A tryptophan lies on a face of β-strands, with an arginine on one side and a stretch of leucine and alanine on the other. This is the site that a 91-residue helical minibinder is modelled to cover on its target, a DUF2917 domain-containing protein from Betaproteobacteria. Every structure and effect on binding here is computed, a presumably sensible guess rather than a measurement.

The target sequence: MELHLKAPLIALAPGEVIALDDVAGATIKPTRGTVWITEEGDTADFVLRPGERRVVQNEGRTVVQAIDCAWISIRESLPEAA

The starting binder: SSRELLEYAARLLRENGSSETVARIIIMVLEAFRGSVEEVKRMLRELAKYASPEGRNLFIIAAEMIRSPRDIEELIRDLREWLREAEEAEQ

A model of the two together, with the target as the first chain:
């Protein structure tokens, strides 16, 4: 999982689907384009447009699908608090 | 010039393939060639050849997203905002 420790910017082709594991607590924000987010174990689907964001709630698999071309930012929360 | 920018950007990519570096390079191209959608797209596609597989998609999709000079300005704004947020997260 190359998403740890950094805030990667990921490009998605039209309709492309990616699966993210171990990203609970990370924030997903479309930099451009619109994405559809589904978290395993949750019935809610989230459509995010540029300027919107979603913090991943569940530890299972999170699926992100681009409606058209999209760039998404994924920022991991640093568990600094004790 | 376009050749000089290409050589500089390719060197940066060889040294650091992070998303931040790719974003900064895309901004450089957009700012340098903002008057020509075709030249911007050409430069982005050329730079994709020097990127890691992960970074290649960023350049290719950026080129696909740009259809007008307005798209260039919007992408610059969005990437600068993303970079600002990434820098703040690093402290």

At the start, the binder's helices 4 and 5 surround target W71, and acidic side chains on helix 5 pair with target R32 and K29. Each round makes swaps in the binder, starting from the best version so far, the working design. Swaps carry forward only if the variant ranks better.

What happens with E54N and E74S? Binder E54, on helix 4, has no steady contact, while E74, on helix 5, forms a salt bridge with target R32. The variant is predicted to bind better and becomes the working design. N54 grazes target L9, and S74 hydrogen-bonds to R32. Since binder D78 already offers that arginine a charge, a small neutral partner may suffice, though either swap could be responsible.

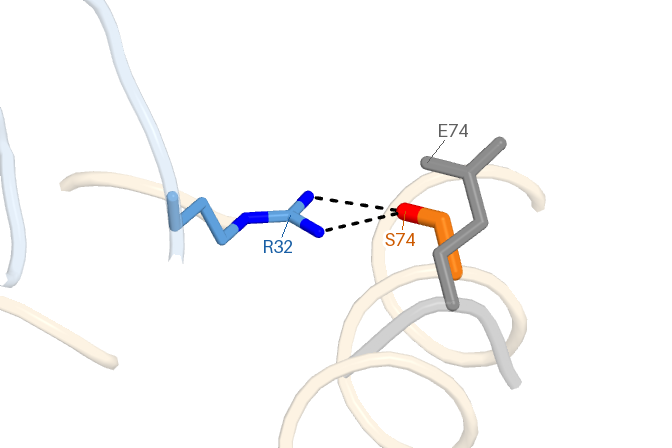
E74S beside target R32, with the old side chain gray, the new one orange and the target's residues blue. The close-ups each come from a single predicted structure, whose polar contacts are dashed; only those that persist from model to model count as bonds in the text.

Do R67Y and D71W help, given that binder R67 sits in a loop without steady contact and D71, on helix 5, only brushes target R32? The pair ranks worse. Neither ring can be placed reliably, so the contacts offer no explanation.

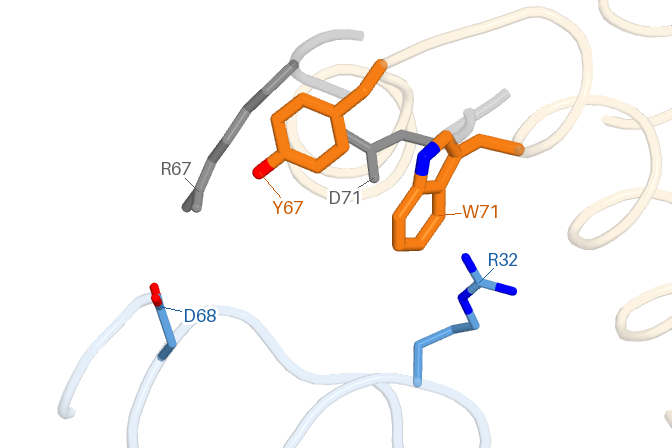
R67Y and D71W near target R32 and D68.

How about I61V with S74E? Binder I61, on helix 4, rests against target A11, L12, A13 and C69, and S74 has its hydrogen bond to target R32. The modelled interface deteriorates. V61 loses L12 and A13 but reaches target W71, E74 restores the salt bridge, and binder E64 settles against C69. Either the thinner packing or the returning glutamate could be the cost.

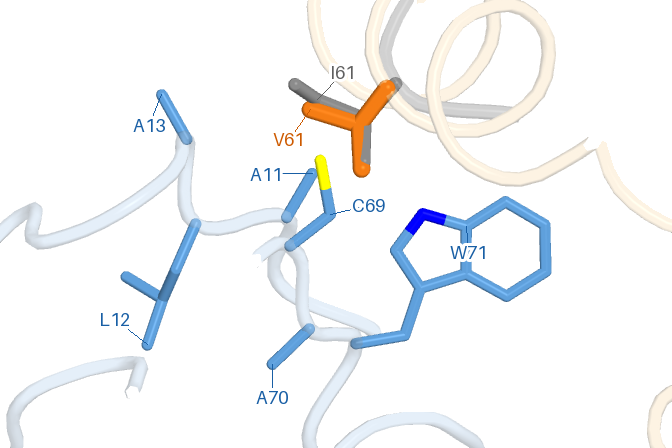
I61V among target A11, L12, A13, C69 and W71.

On helix 5, binder L75 lies against target R32 and W71, and D78 pairs with R32. What follows from L75Y and D78L? The variant ranks far worse, with no dependable pose for either residue. Leucine cannot balance arginine's charge, and tyrosine may crowd its neighbours, but the two effects are not separated.

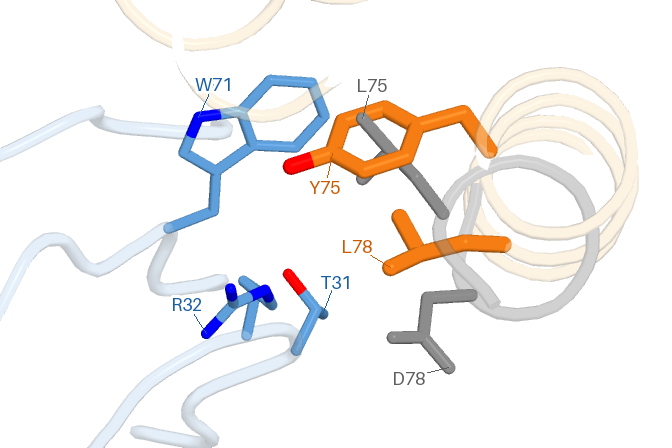
L75Y and D78L beside target T31, R32 and W71.

Farther along helix 5, binder W82 touches target L9 and T31 and hydrogen-bonds to target S73. What if W82Y joins S74E, which replaces the serine bonded to target R32? This is predicted to impair binding. Y82 bonds to the backbone of target A7 and contacts A7, L9 and S73, while E74 hardly reaches R32. The tyrosine looks well accommodated, so the loss may come from position 74.

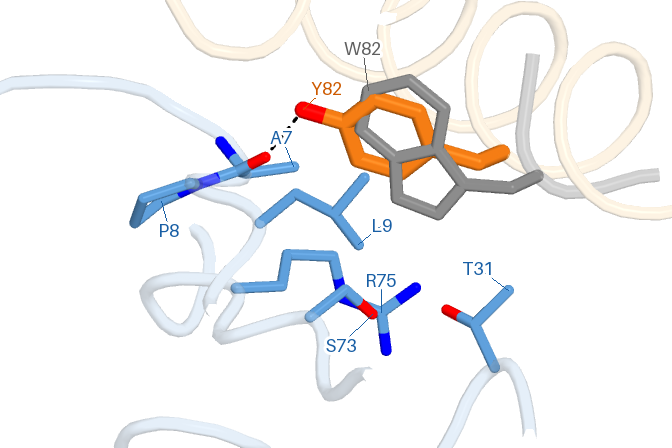
W82Y with target A7, L9, T31 and S73.

What do S19M and E64M do? Binder S19, on helix 2, touches target L9 and bonds to its backbone, while E64, on helix 4, skims target C69. The variant underperforms in silico. M64 meets target P14 and C69, and binder E85 gains a backbone hydrogen bond with target R75, but M19 only grazes L9. Methionine has no hydroxyl, and the lost bond plausibly outweighs the gains.

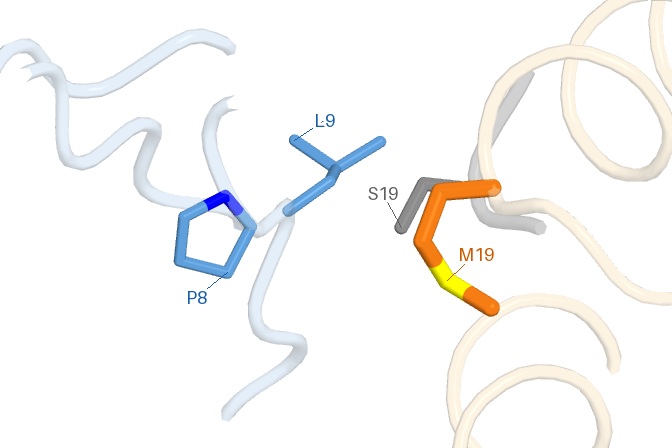
S19M next to target P8 and L9.

Does E15R matter, at a helix 1 position with no steady target contact? The ranking is about the same, and the working design keeps E15. The arginine finds no steady partner either, which probably explains why reversing the charge does so little.

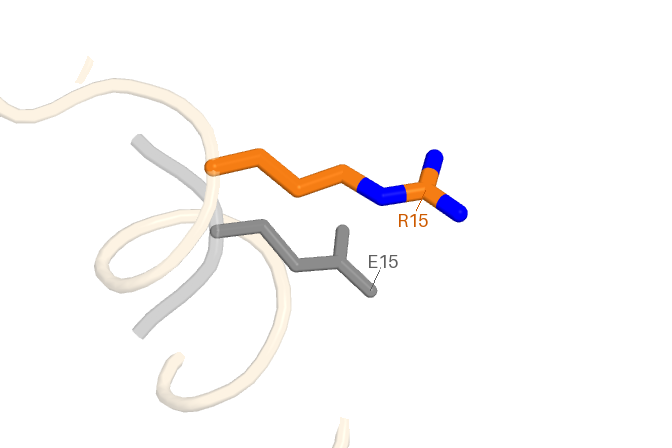
E15R, with no target residue near enough to draw.

Suppose W82F and E85D are made together, where binder W82 bonds to target S73 and E85, also on helix 5, pairs with target K29. What changes? The design is predicted to bind worse. D85 keeps the salt bridge, and F82 touches target L9 and S73 without a hydrogen bond. The ring's lack of a polar group may be the cause, though the shorter acid could contribute.

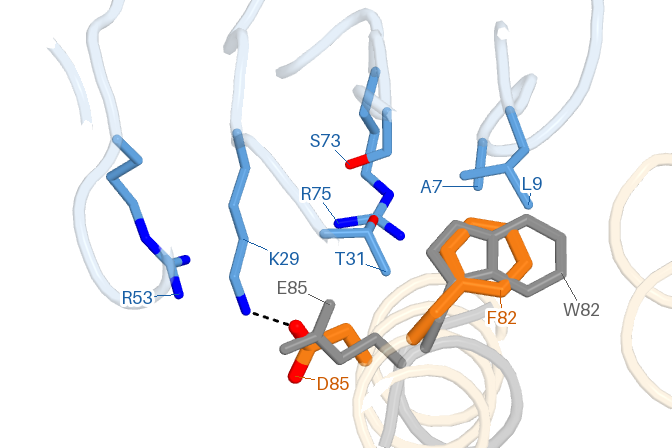
W82F and E85D near target L9, K29, T31 and S73.

Binder L79, on helix 5, leans on target W71. How does L79Y fare? It ranks far worse, and the tyrosine has no reliable placement. This swap comes alone, so the loss belongs to it, presumably because a large, rigid ring does not fit the space leucine fills.

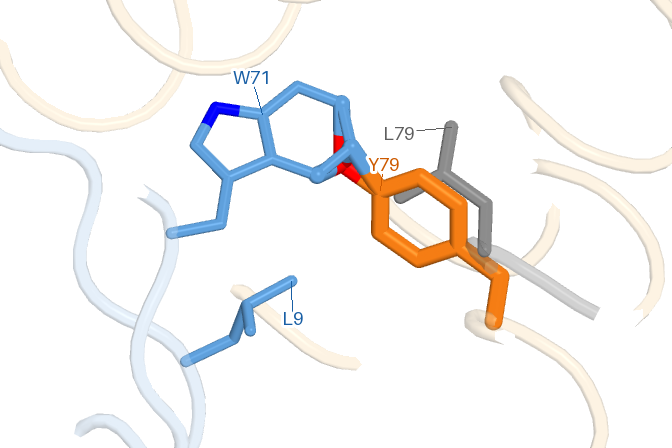
L79Y beside target L9 and W71.

What comes of S74T and E90Y, when binder S74 bonds to target R32 and E90, near the end of helix 5, just reaches target K6? Predicted binding is much worse. Neither new residue is placed with confidence, which leaves the cause unresolved.

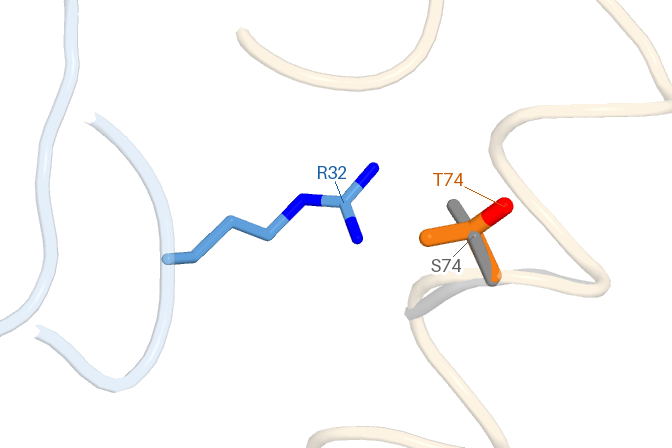
S74T beside target R32, with the variant laid onto the earlier design's pose.

On helix 4, binder L58 covers target L9, A11 and W71, while D78 on helix 5 pairs with target R32. Where do L58D and D78N lead? The modelled interface deteriorates sharply, and neither position has a trustworthy pose. Putting a charge against a nonpolar patch and removing one beside an arginine are both plausible penalties.

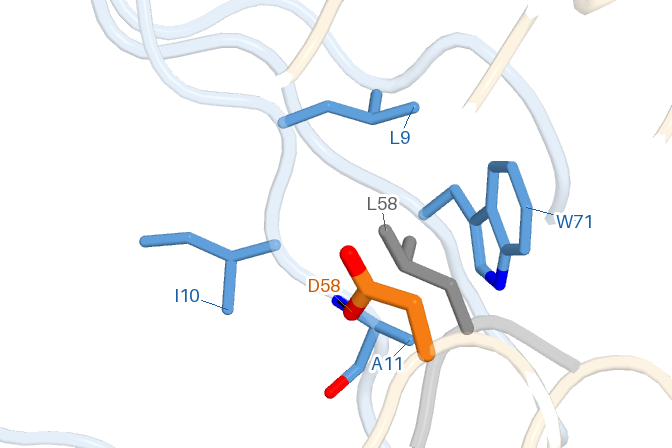
L58D facing target L9, I10, A11 and W71.

How do S74E and E85Y compare with the serine bonded to target R32 and the glutamate paired with target K29? They underperform in silico. Y85 lies against target K29, S73 and R75, and binder E88 pairs with R75, but E74 scarcely meets R32 and binder L58 leaves target W71. The new contacts apparently do not repay those lost.

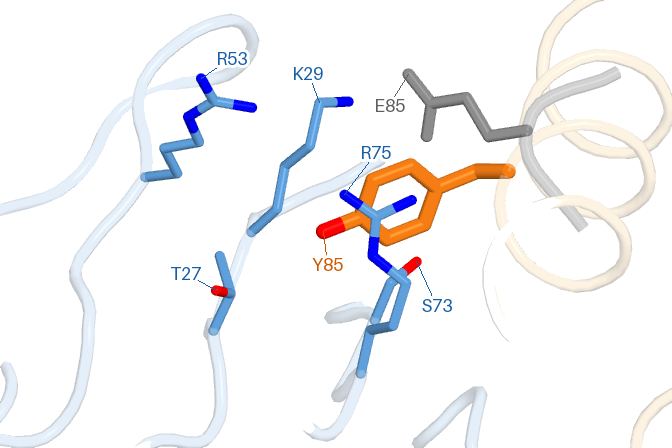
E85Y among target K29, S73 and R75.

And L58H with M65Q? Binder L58 rests on target L9, A11 and W71, and M65, on the same helix, spans target R32, C69, A70 and W71. The variant ranks worse, with both placements uncertain. Histidine may be too polar for leucine's patch, but the glutamine's share is unknown.

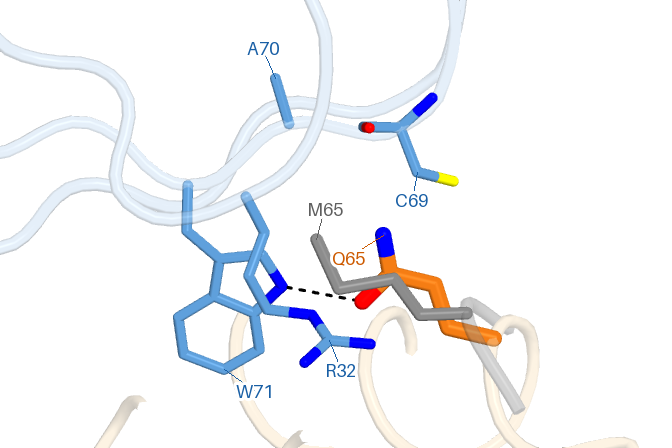
M65Q near target R32, C69, A70 and W71.

Binder A62, on helix 4, sits against target W71. What does A62T bring? It is predicted to improve binding and enters the working design. T62 keeps the contact and adds a hydrogen bond to W71, although binder I26 and L58 no longer rest on that ring. The new bond is the likely benefit, a reminder that tryptophan offers a polar NH as well as a greasy surface.

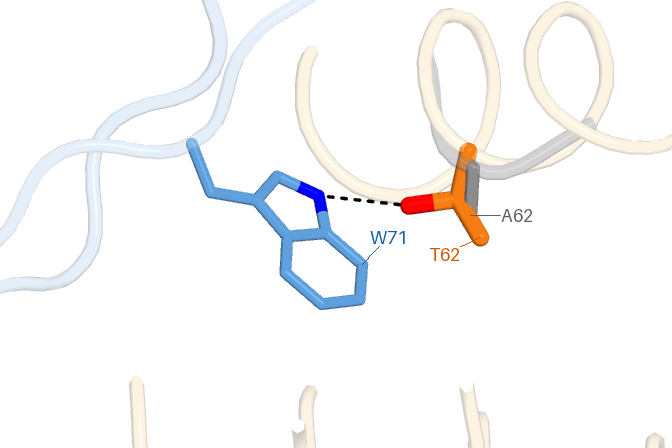
A62T against target W71.

What happens when I61V and E64M meet, with binder I61 on target A11, L12, A13 and C69, and E64 just brushing C69? The pair outperforms the working design in silico and is kept. V61 holds the same partners, and M64 lies on target P14 and C69. Binder R67 also pairs with target D68, and binder D71 with target R32. Methionine probably suits this nonpolar edge. Each swap lost earlier in other company, which casts suspicion on S74E and S19M.

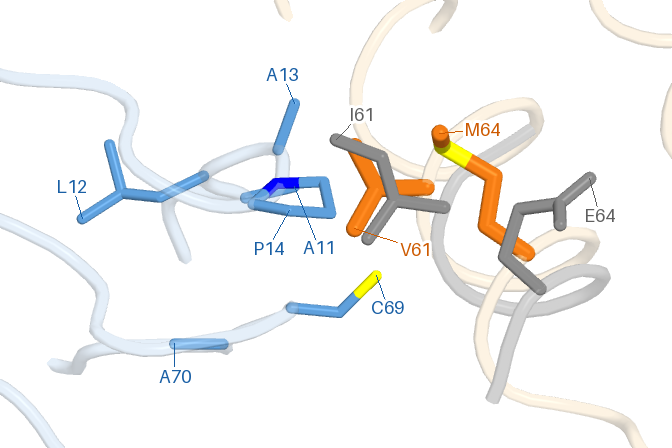
I61V and E64M beside target A11, L12, A13, P14 and C69.

Binder M64 now covers target P14 and C69, and W82 touches target L9 and bonds to target S73. What is the effect of M64D and W82R? The design is predicted to bind far worse. D64 hardly meets C69, and R82 trades its predecessor's contacts for packing and a backbone bond at target A7. Binder E90 pairs with target K6, but the salt bridges from binder R67 and D71 vanish. Both swaps put charge where nonpolar packing was, a likely cost.

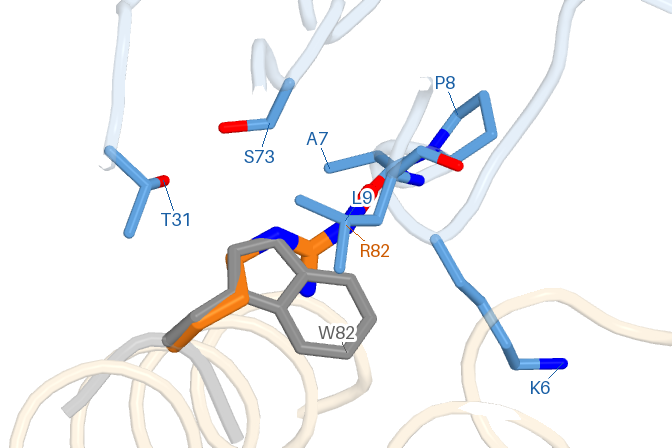
W82R near target K6, A7, L9 and S73.

What about S74E and W82F, which replace the hydrogen-bond partners of target R32 and S73? The modelled interface deteriorates. E74 forms a salt bridge with R32, F82 touches target A7, L9 and S73, and binder R67 loses target D68. The ring's missing hydrogen bond may matter, and an added salt bridge evidently guarantees nothing.

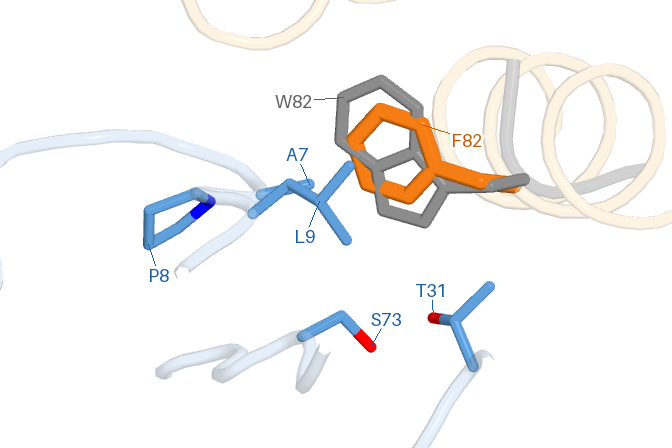
W82F with target A7, L9, T31 and S73.

How does W82F do alongside E85Q, starting from the tryptophan's bond to target S73 and the glutamate's salt bridge to target K29? The combination ranks worse. F82 touches only target L9, Q85 hydrogen-bonds to K29, and binder R67 and D71 lose their salt bridges. Weaker polar anchoring is a reasonable reading.

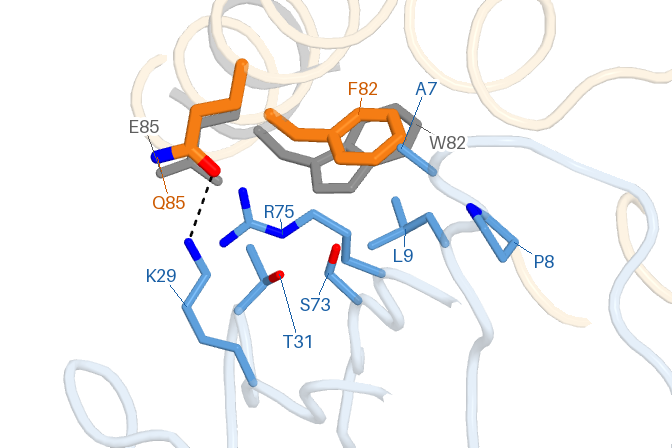
W82F and E85Q beside target L9, K29 and S73.

Binder M65 stretches over target R32, C69, A70 and W71, and W82 meets target L9 and S73. What do M65D and W82Y make of these contacts? The variant is predicted to bind better, and both swaps stay. D65 forms a salt bridge with R32 while still touching C69 and W71, and Y82 bonds to the backbone of target A7 while resting on L9 and S73. Binder V61 takes up packing against W71 as T62 gives it up, and binder R67 and D71 lose their salt bridges. Each new residue combines packing with a polar partner, which may explain the gain, but neither can be credited alone.

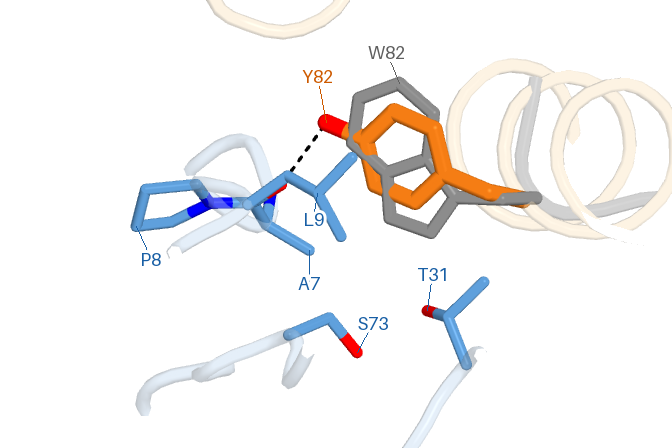
W82Y among target A7, P8, L9, T31 and S73.

This working design is the best overall. It carries E54N, I61V, A62T, E64M, M65D, E74S and W82Y, ranks far better than the start, and has a confidently predicted interface.

Its sequence: SSRELLEYAARLLRENGSSETVARIIIMVLEAFRGSVEEVKRMLRELAKYASPNGRNLFIVTAMDIRSPRDIESLIRDLREYLREAEEAEQ

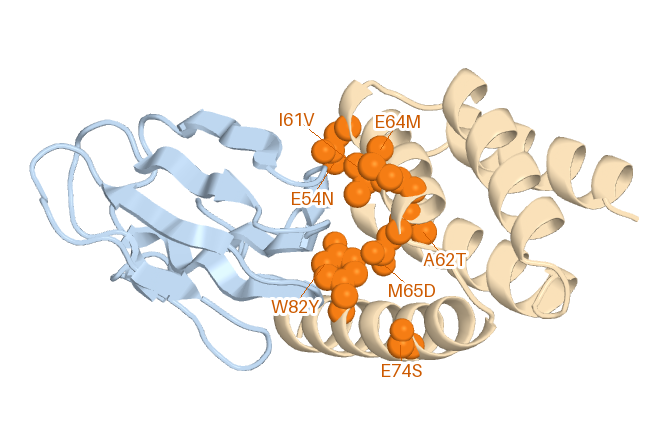
The final complex, with the target pale blue, the binder pale orange and the side chains changed from the start as orange spheres.

The predictions favor a binder that covers this target's nonpolar face with aliphatic side chains: L58 on target L9 and A11, V61 between target A11 to A13, C69 and W71, and M64 on target P14 and C69. Target W71 suits a small hydrogen-bonding partner, T62. Target R32 is best met by acids at binder positions 65 and 78, with S74 and L75 alongside, while binder E85 and E90 pair with target K29 and K6.

They also favor hydrogen bonds to the target's exposed backbone, from binder S19 and N54 to L9, N57 to A11, and Y82 to A7. Position 82 fares best with an aromatic ring that can donate such a bond. The clearest thing to avoid is tyrosine at 79. With less certainty, because these swaps come in pairs, the predictions also disfavor methionine at 19, polar residues at 58, aspartate at 64, glutamate or threonine at 74, tyrosine at 75, losing the acid at 78, phenylalanine or arginine at 82, and replacing the glutamate at 85.